Engineer: The target is a DUF2059 domain-containing protein from Brevundimonas. Its site is a broad helical surface mixing hydrophobic and charged residues.

Target sequence: MEALITAQLNQLEGSGQHRREADWMRANAPRMLTAMTERMLADLAPRYAAIYTTEELEAQIAFFDSPIGRRISTKSVQLGMASQEVMTDSLQSFVTELATKYCAQFDCEANAGQAAAKPQRR

Starting minibinder, our first working design: DEEFEELVEFLKKKDPSGFAVLALKIFAKQRKKVDEDDDDDDLPPEEKAEKLAKKAILRGDPYKAIPALRRAFSLASLAIARARSS

Predicted starting complex, target first:
Amino acid sequence: MEALITAQLNQLEGSGQHRREADWMRANAPRMLTAMTERMLADLAPRYAAIYTTEELEAQIAFFDSPIGRRISTKSVQLGMASQEVMTDSLQSFVTELATKYCAQFDCEANAGQAAAKPQRR
Amino acid sequence: DEEFEELVEFLKKKDPSGFAVLALKIFAKQRKKVDEDDDDDDLPPEEKAEKLAKKAILRGDPYKAIPALRRAFSLASLAIARARSS
Repeated sequence: MEALITAQLNQLEGSGQHRREADWMRANAPRMLTAMTERMLADLAPRYAAIYTTEELEAQIAFFDSPIGRRISTKSVQLGMASQEVMTDSLQSFVTELATKYCAQFDCEANAGQAAAKPQRR
Repeated sequence: DEEFEELVEFLKKKDPSGFAVLALKIFAKQRKKVDEDDDDDDLPPEEKAEKLAKKAILRGDPYKAIPALRRAFSLASLAIARARSS
């Protein structure tokens, strides 16, 4: 488990200075992720129980435990990985365009030393 | 079983950092923990419902969450890099 995190951290850095940071992440990130998942579960369970009936929850469990449900669940991960790149690119383009057009209409120089875009006049 | 190992191999290819595989294994461990928990019929109805909800959550939501958690990790790494280039 920690070995997988190690590969990511080593990719980030090749110098000795960043080795200490990689060691810190290796030692701490798995525990932090585990704690986060436990908190998410504790927070989500009451909301699930308030929204779904017992019968509906049991139906969900039976579906996901079925062979076709497991295949669908596996494929939902594959689809989610593929679609995230599109979503990230689209969101970044939207934010860039919004900031550019906003600063073209308003004087962003007055409020920032390093504005995202230069103010322009019509 | 075989589906799980196939998913692990898929994630290793798509996310060489290993974060997605780590998240998958952590969720699988949590599911095992909840499934092996002593199922006490004497629990109050509200606690029974929450325990059942945890079982349902851990069967479906982790598969939807893994791409988002991998994305969150990538954004955090980028934010750290940007902070260093201040």

Analyst: Every structure and outcome here is computed, not measured. Mutations are always in the binder, and the residues they contact are the target's.

Engineer: Predict complex formation with leucine in place of Ile26, tyrosine in place of Glu50 and valine in place of Ala56. The originals touch Leu33/Thr34/Thr37, Pro46 and Ile61, respectively.

Analyst: It is predicted to be about unchanged, so the working design stays. Val56 reaches further, including to Tyr48, while Leu26 loses both threonines, perhaps offsetting that.

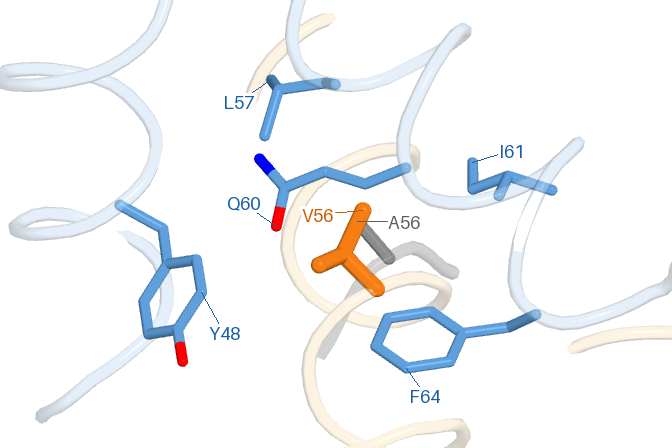
Valine (orange) in place of Ala56 (gray), with target Tyr48, Leu57 and Ile61 (blue). These views use one predicted model apiece and draw its polar contacts as dashes; the text goes by what most predictions agree on, which may be fewer bonds.

Engineer: Does affinity drop with methionine in place of Phe10, leucine in place of Val21 and asparagine in place of Arg59? Phe10 contacts Gln78/Met81, Val21 grazes Leu4, and Arg59 salt-bridges Asp65.

Analyst: Yes, predicted affinity drops sharply, with no reliable pose. Losing arginine's charge may contribute.

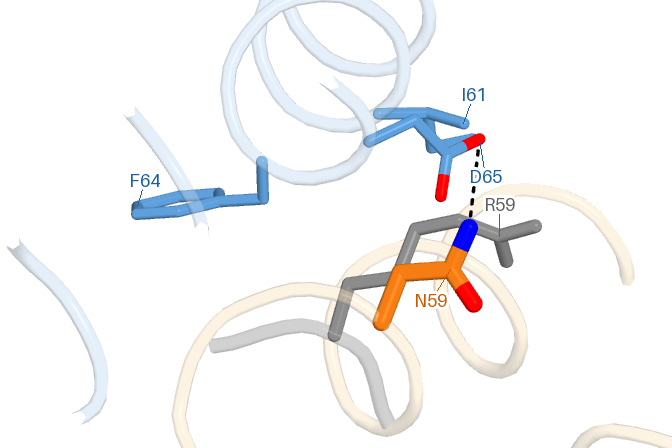
Asparagine in place of Arg59, with target Ile61, Phe64 and Asp65.

Engineer: Would glycine, alanine, methionine and leucine in place of Ser17, Glu50, Leu58 and Arg71 destabilise the complex? Their partners include Gln8, Pro46, Leu41 and Thr88, respectively.

Analyst: Yes, likely severely. No dependable pose emerges, possibly because hydrogen bonds to Gln8 and Thr88 are lost.

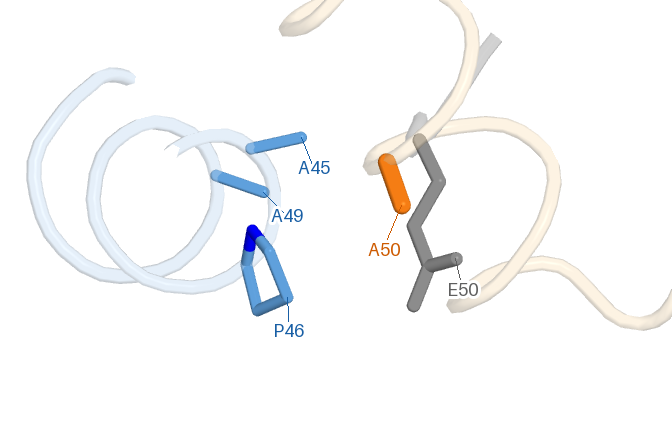
Alanine in place of Glu50, with target Ala45 and Pro46.

Engineer: Predict the effect of glutamine, leucine and valine in place of Phe10, Ala53 and Leu58, which contact Gln78/Met81, Ala45 and Leu41.

Analyst: Complex formation is predicted to be strongly disfavoured, with placement uncertain. Leucine may crowd a spot that fits alanine.

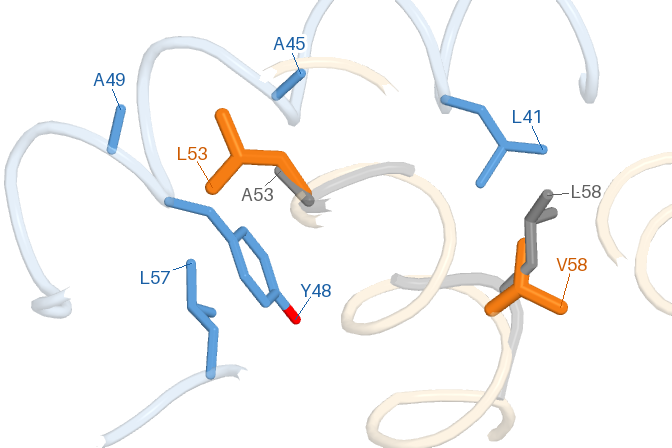
Leucine and valine in place of Ala53 and Leu58, with target Leu41 and Ala45.

Engineer: Do valine, histidine, leucine and phenylalanine in place of Lys14, Gln30, Glu50 and Leu69 reduce affinity? Gln30 skims Thr37/Glu38; the others contact Met81, Pro46 and Met36.

Analyst: Yes, modelled affinity falls greatly. Without a trustworthy pose, the cause is unclear.

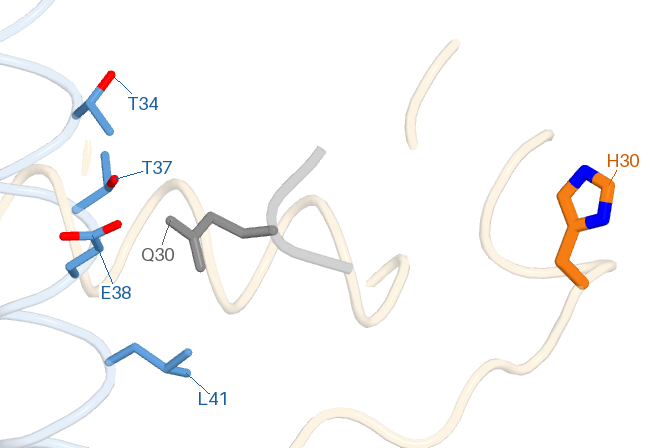
Histidine in place of Gln30, overlaid on the earlier pose, with target Thr37 and Glu38.

Engineer: Would arginine, isoleucine and glutamate in place of Phe19, Leu22 and Arg71 destabilise the complex? The first two touch Leu33, and Arg71 hydrogen-bonds to Thr88.

Analyst: Yes, it is likely destabilised. Arg19 and Ile22 keep no lasting contacts, and Glu71 only brushes Gln84. These losses apparently outweigh gains elsewhere.

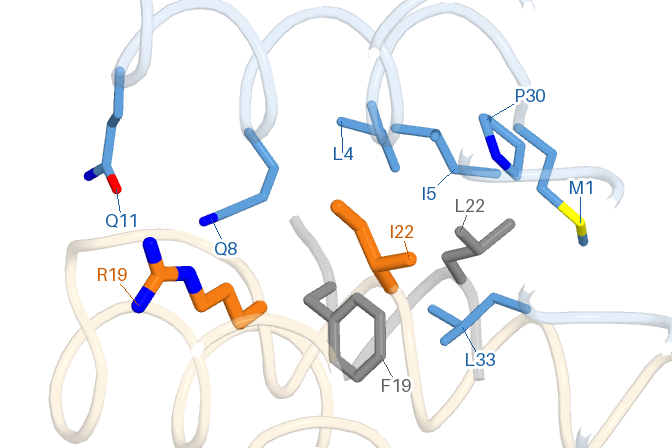
Arginine and isoleucine in place of Phe19 and Leu22, with target Ile5 and Leu33.

Engineer: Predict complex formation with lysine, leucine, phenylalanine and leucine in place of Ile26, Arg31, Leu52 and Phe73. Their partners include Leu33, Asp65, Ile61 and Gln8.

Analyst: It is predicted to be heavily disfavoured. Lys26 hydrogen-bonds to Thr34, but all those contacts disappear. Lost hydrophobic packing and the broken Asp65 salt bridge may both matter.

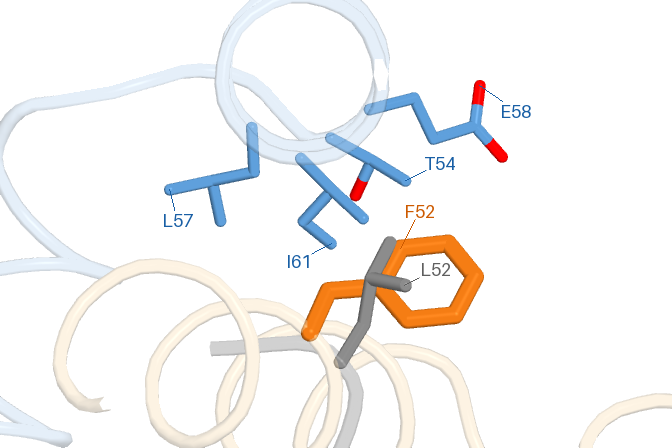
Phenylalanine in place of Leu52, with target Leu57, Glu58 and Ile61.

Engineer: Is affinity reduced by methionine, leucine and phenylalanine in place of Ile26, Phe27 and Lys55? They rest against Leu33/Thr34/Thr37, Thr37 and Ile61.

Analyst: Yes, predicted affinity is lower. Leu27 and Phe55 keep their partners, but Met26 holds only Leu33, suggesting a poorer fit than branched isoleucine.

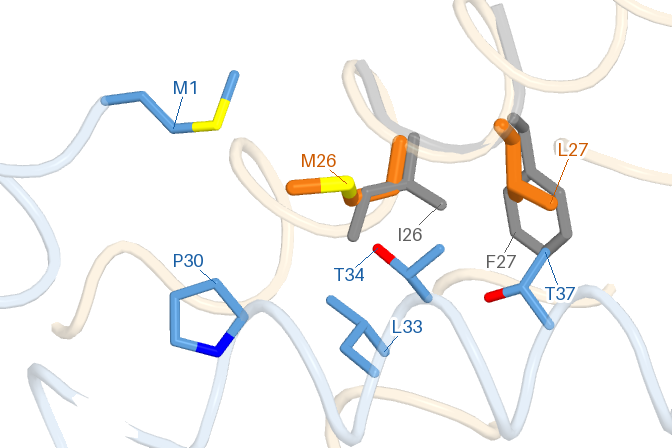
Methionine and leucine in place of Ile26 and Phe27, with target Leu33 and Thr37.

Engineer: Would glutamate, isoleucine, valine and glycine in place of Ser17, Leu22, Ala56 and Tyr63 destabilise the complex? Their contacts include Gln8, Leu33, Ile61 and Val77.

Analyst: Yes, stability likely falls. Val56 packs more widely and Gly63's backbone hydrogen-bonds to Ser76, but Glu17 loses Gln8 and Ile22 keeps only Ile5. The pose shifts, costing the binder's first helix some packing, which may contribute.

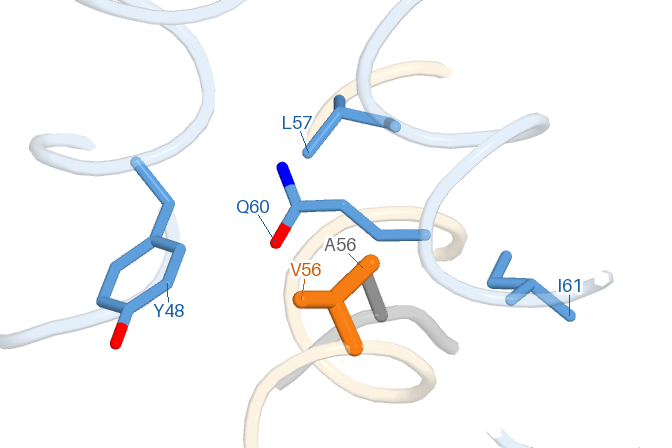
Valine in place of Ala56, with target Tyr48, Gln60 and Ile61.

Engineer: Predict the effect of arginine, methionine, glutamine and glutamate in place of Lys25, Ile26, Leu52 and Arg59. Lys25 grazes Met1; the others' partners include Leu33, Leu57 and Asp65.

Analyst: Complex formation is predicted to be much less favourable, with no convincing pose. Glu59 could repel Asp65.

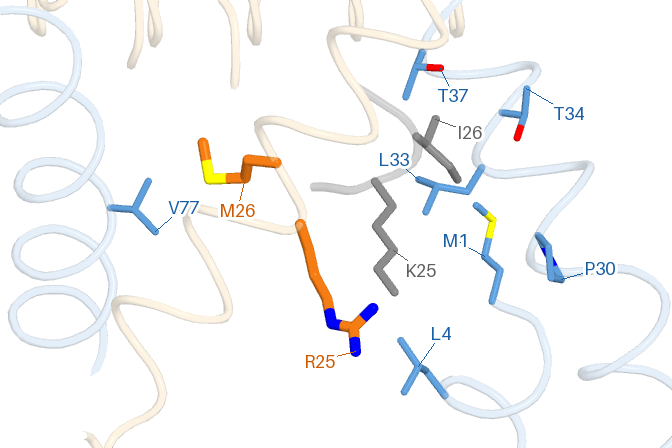
Arginine and methionine in place of Lys25 and Ile26, overlaid on the earlier pose, with target Met1 and Leu33.

Engineer: Do tryptophan, valine, glycine and glutamine in place of Phe10, Gln30, Tyr63 and Ser86 reduce affinity? Phe10 contacts Gln78/Met81, Gln30 skims Thr37/Glu38, Tyr63 contacts Ser73/Val77, and Ser86 has no regular partner.

Analyst: No, they raise predicted affinity, and this variant becomes the working design. Trp10 keeps its partners, Val30 settles against Thr37/Glu38, Gly63's backbone hydrogen-bonds to Ser76, and Gln86 stays free. Some packing is lost elsewhere, but binder Lys33 salt-bridges Glu38 and binder Arg59 gains a backbone hydrogen bond to Ser73. A closer fit may explain the gain, though no mutation is isolated.

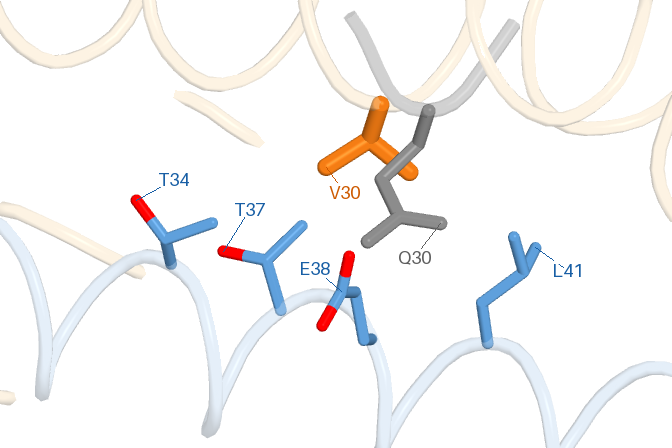
Valine in place of Gln30, with target Thr37 and Glu38.

Engineer: Would tyrosine, glutamine and proline in place of Glu3, Asp61 and Arg84 destabilise this complex? Glu3 now skims Arg70/Arg71/Thr74, Asp61 lacks a consistent partner, and Arg84 bonds to Leu12, His18 and Glu21.

Analyst: No, it is likely stabilised, and these mutations join the working design. Tyr3 lies against Arg70/Arg71/Thr74, Gln61 brushes Tyr48, and Pro84 disengages. Aromatic packing against the arginines may outweigh the lost bonds.

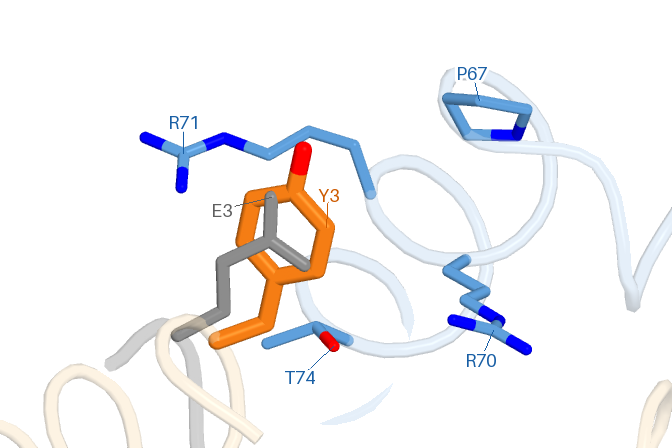
Tyrosine in place of Glu3, with target Arg70, Arg71 and Thr74.

Engineer: Predict complex formation with valine in place of Lys14 and tyrosines in place of Ala68 and Phe73. Lys14 now salt-bridges Glu85, Ala68 grazes Gln84, and Phe73 contacts Leu33.

Analyst: It is predicted to be strongly disfavoured, with the pose unresolved. Valine cannot keep the salt bridge, and Tyr68 might crowd the interface.

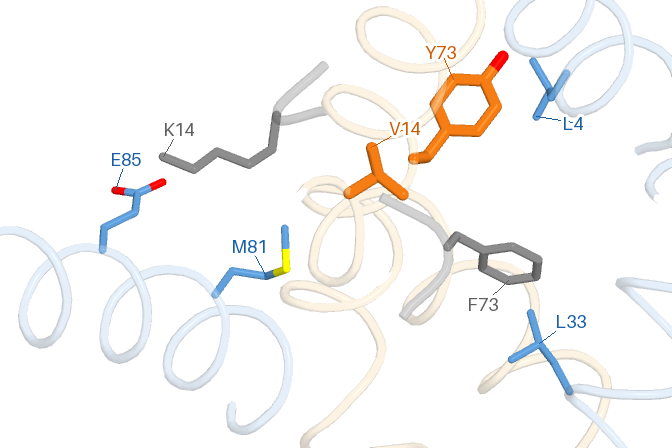
Valine and tyrosine in place of Lys14 and Phe73, overlaid on the earlier pose, with target Glu85 and Leu33.

Engineer: Do arginine, glutamate and methionine in place of Glu50, Ala56 and Phe73 reduce affinity? Glu50 contacts Ala45/Pro46, Ala56 skims Leu57/Gln60/Ile61, and Phe73 contacts Leu33.

Analyst: Yes, computed affinity falls steeply, without a reliable pose. Glu56 may bury a charge in hydrophobic surroundings.

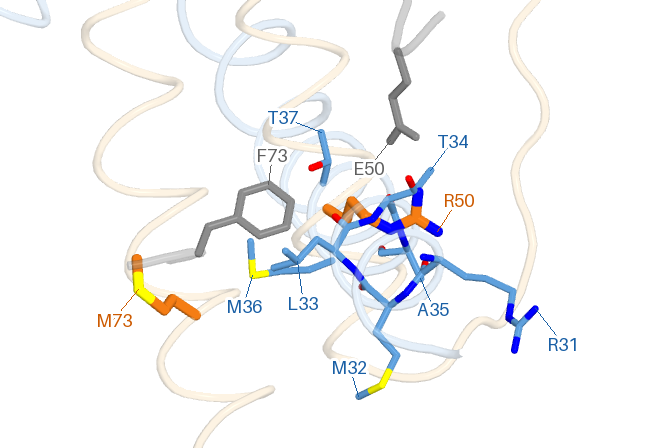
Arginine and methionine in place of Glu50 and Phe73, with target Leu33 and Met36.

Engineer: Would asparagine, glutamate and valine in place of Asp15, Arg59 and Ala68 destabilise the complex? Asp15 brushes Met81, Arg59 pairs with Asp65, and Ala68 grazes Gln84.

Analyst: Yes, likely severely, leaving placement uncertain. Repulsion from Asp65 is again plausible.

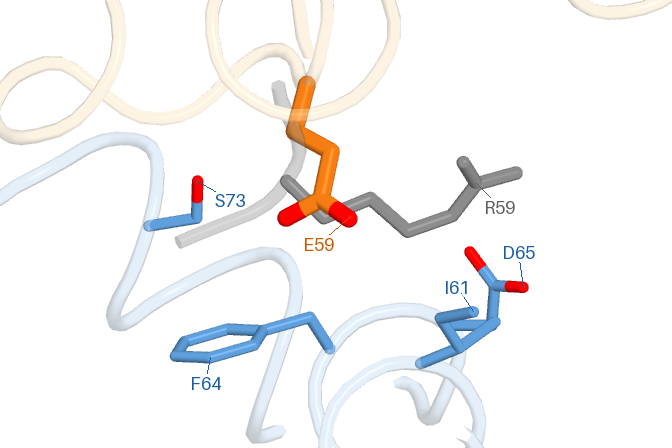
Glutamate in place of Arg59, overlaid on the earlier pose, with target Phe64 and Asp65.

Engineer: Predict the effect of phenylalanine, lysine and valine in place of Tyr3, Glu50 and Ala83. Tyr3 contacts Arg70/Arg71/Thr74, Glu50 contacts Ala45/Pro46, and Ala83 is unengaged.

Analyst: Complex formation is predicted to be essentially unaffected, so the working design stays. Phe3 keeps only Arg71, Lys50 only Pro46, and Val83 brushes His18. Binder Phe73 gains Ile5, perhaps compensating.

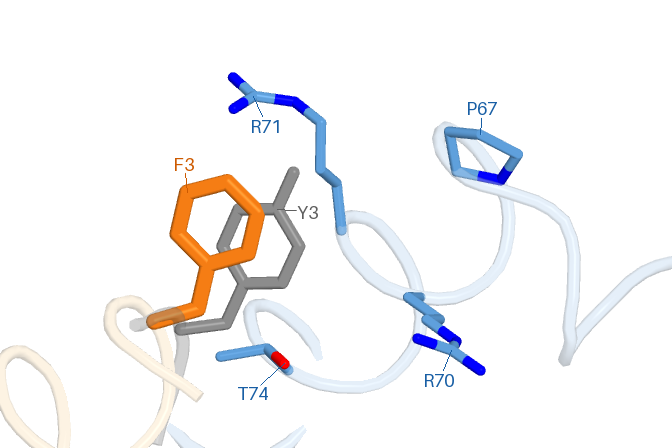
Phenylalanine in place of Tyr3, with target Arg70 and Arg71.

Engineer: Which design is best overall?

Analyst: The one carrying Tyr3, Trp10, Val30, Gln61, Gly63, Pro84 and Gln86. It is predicted to be far better than the start, with a confidently modelled interface.

Final sequence: DEYFEELVEWLKKKDPSGFAVLALKIFAKVRKKVDEDDDDDDLPPEEKAEKLAKKAILRGQPGKAIPALRRAFSLASLAIARAPSQ

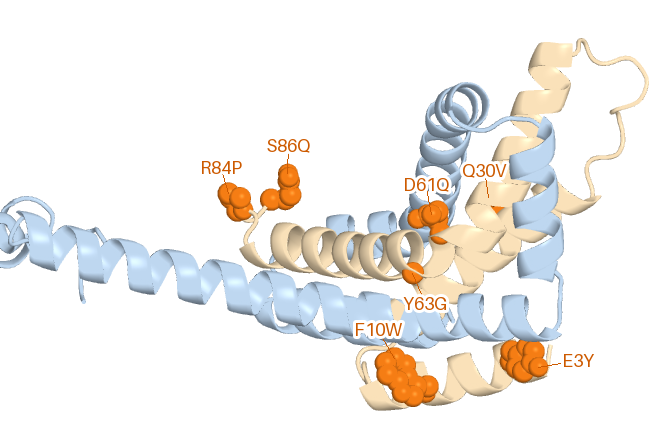
The final complex, with the target pale blue, the binder pale orange and mutated side chains as orange spheres.

Engineer: What does this target want from a binder?

Analyst: The predictions favour aromatics at binder positions 3 and 10, against target Arg71 and Met81, and branched hydrophobics at 22, 26, 30, 52, 57 and 58, covering target Ile5, Leu33, Thr37, Leu41 and Ile61. They favour glycine at 63 beside target Ser76, and positive charges at 14, 31, 33 and 59 facing target Glu85, Asp65 and Glu38.

They argue against removing binder Arg59, adding charge at 19, 26 or 56, or enlarging 53 or 68. Because the mutations come in groups, each preference remains an inference.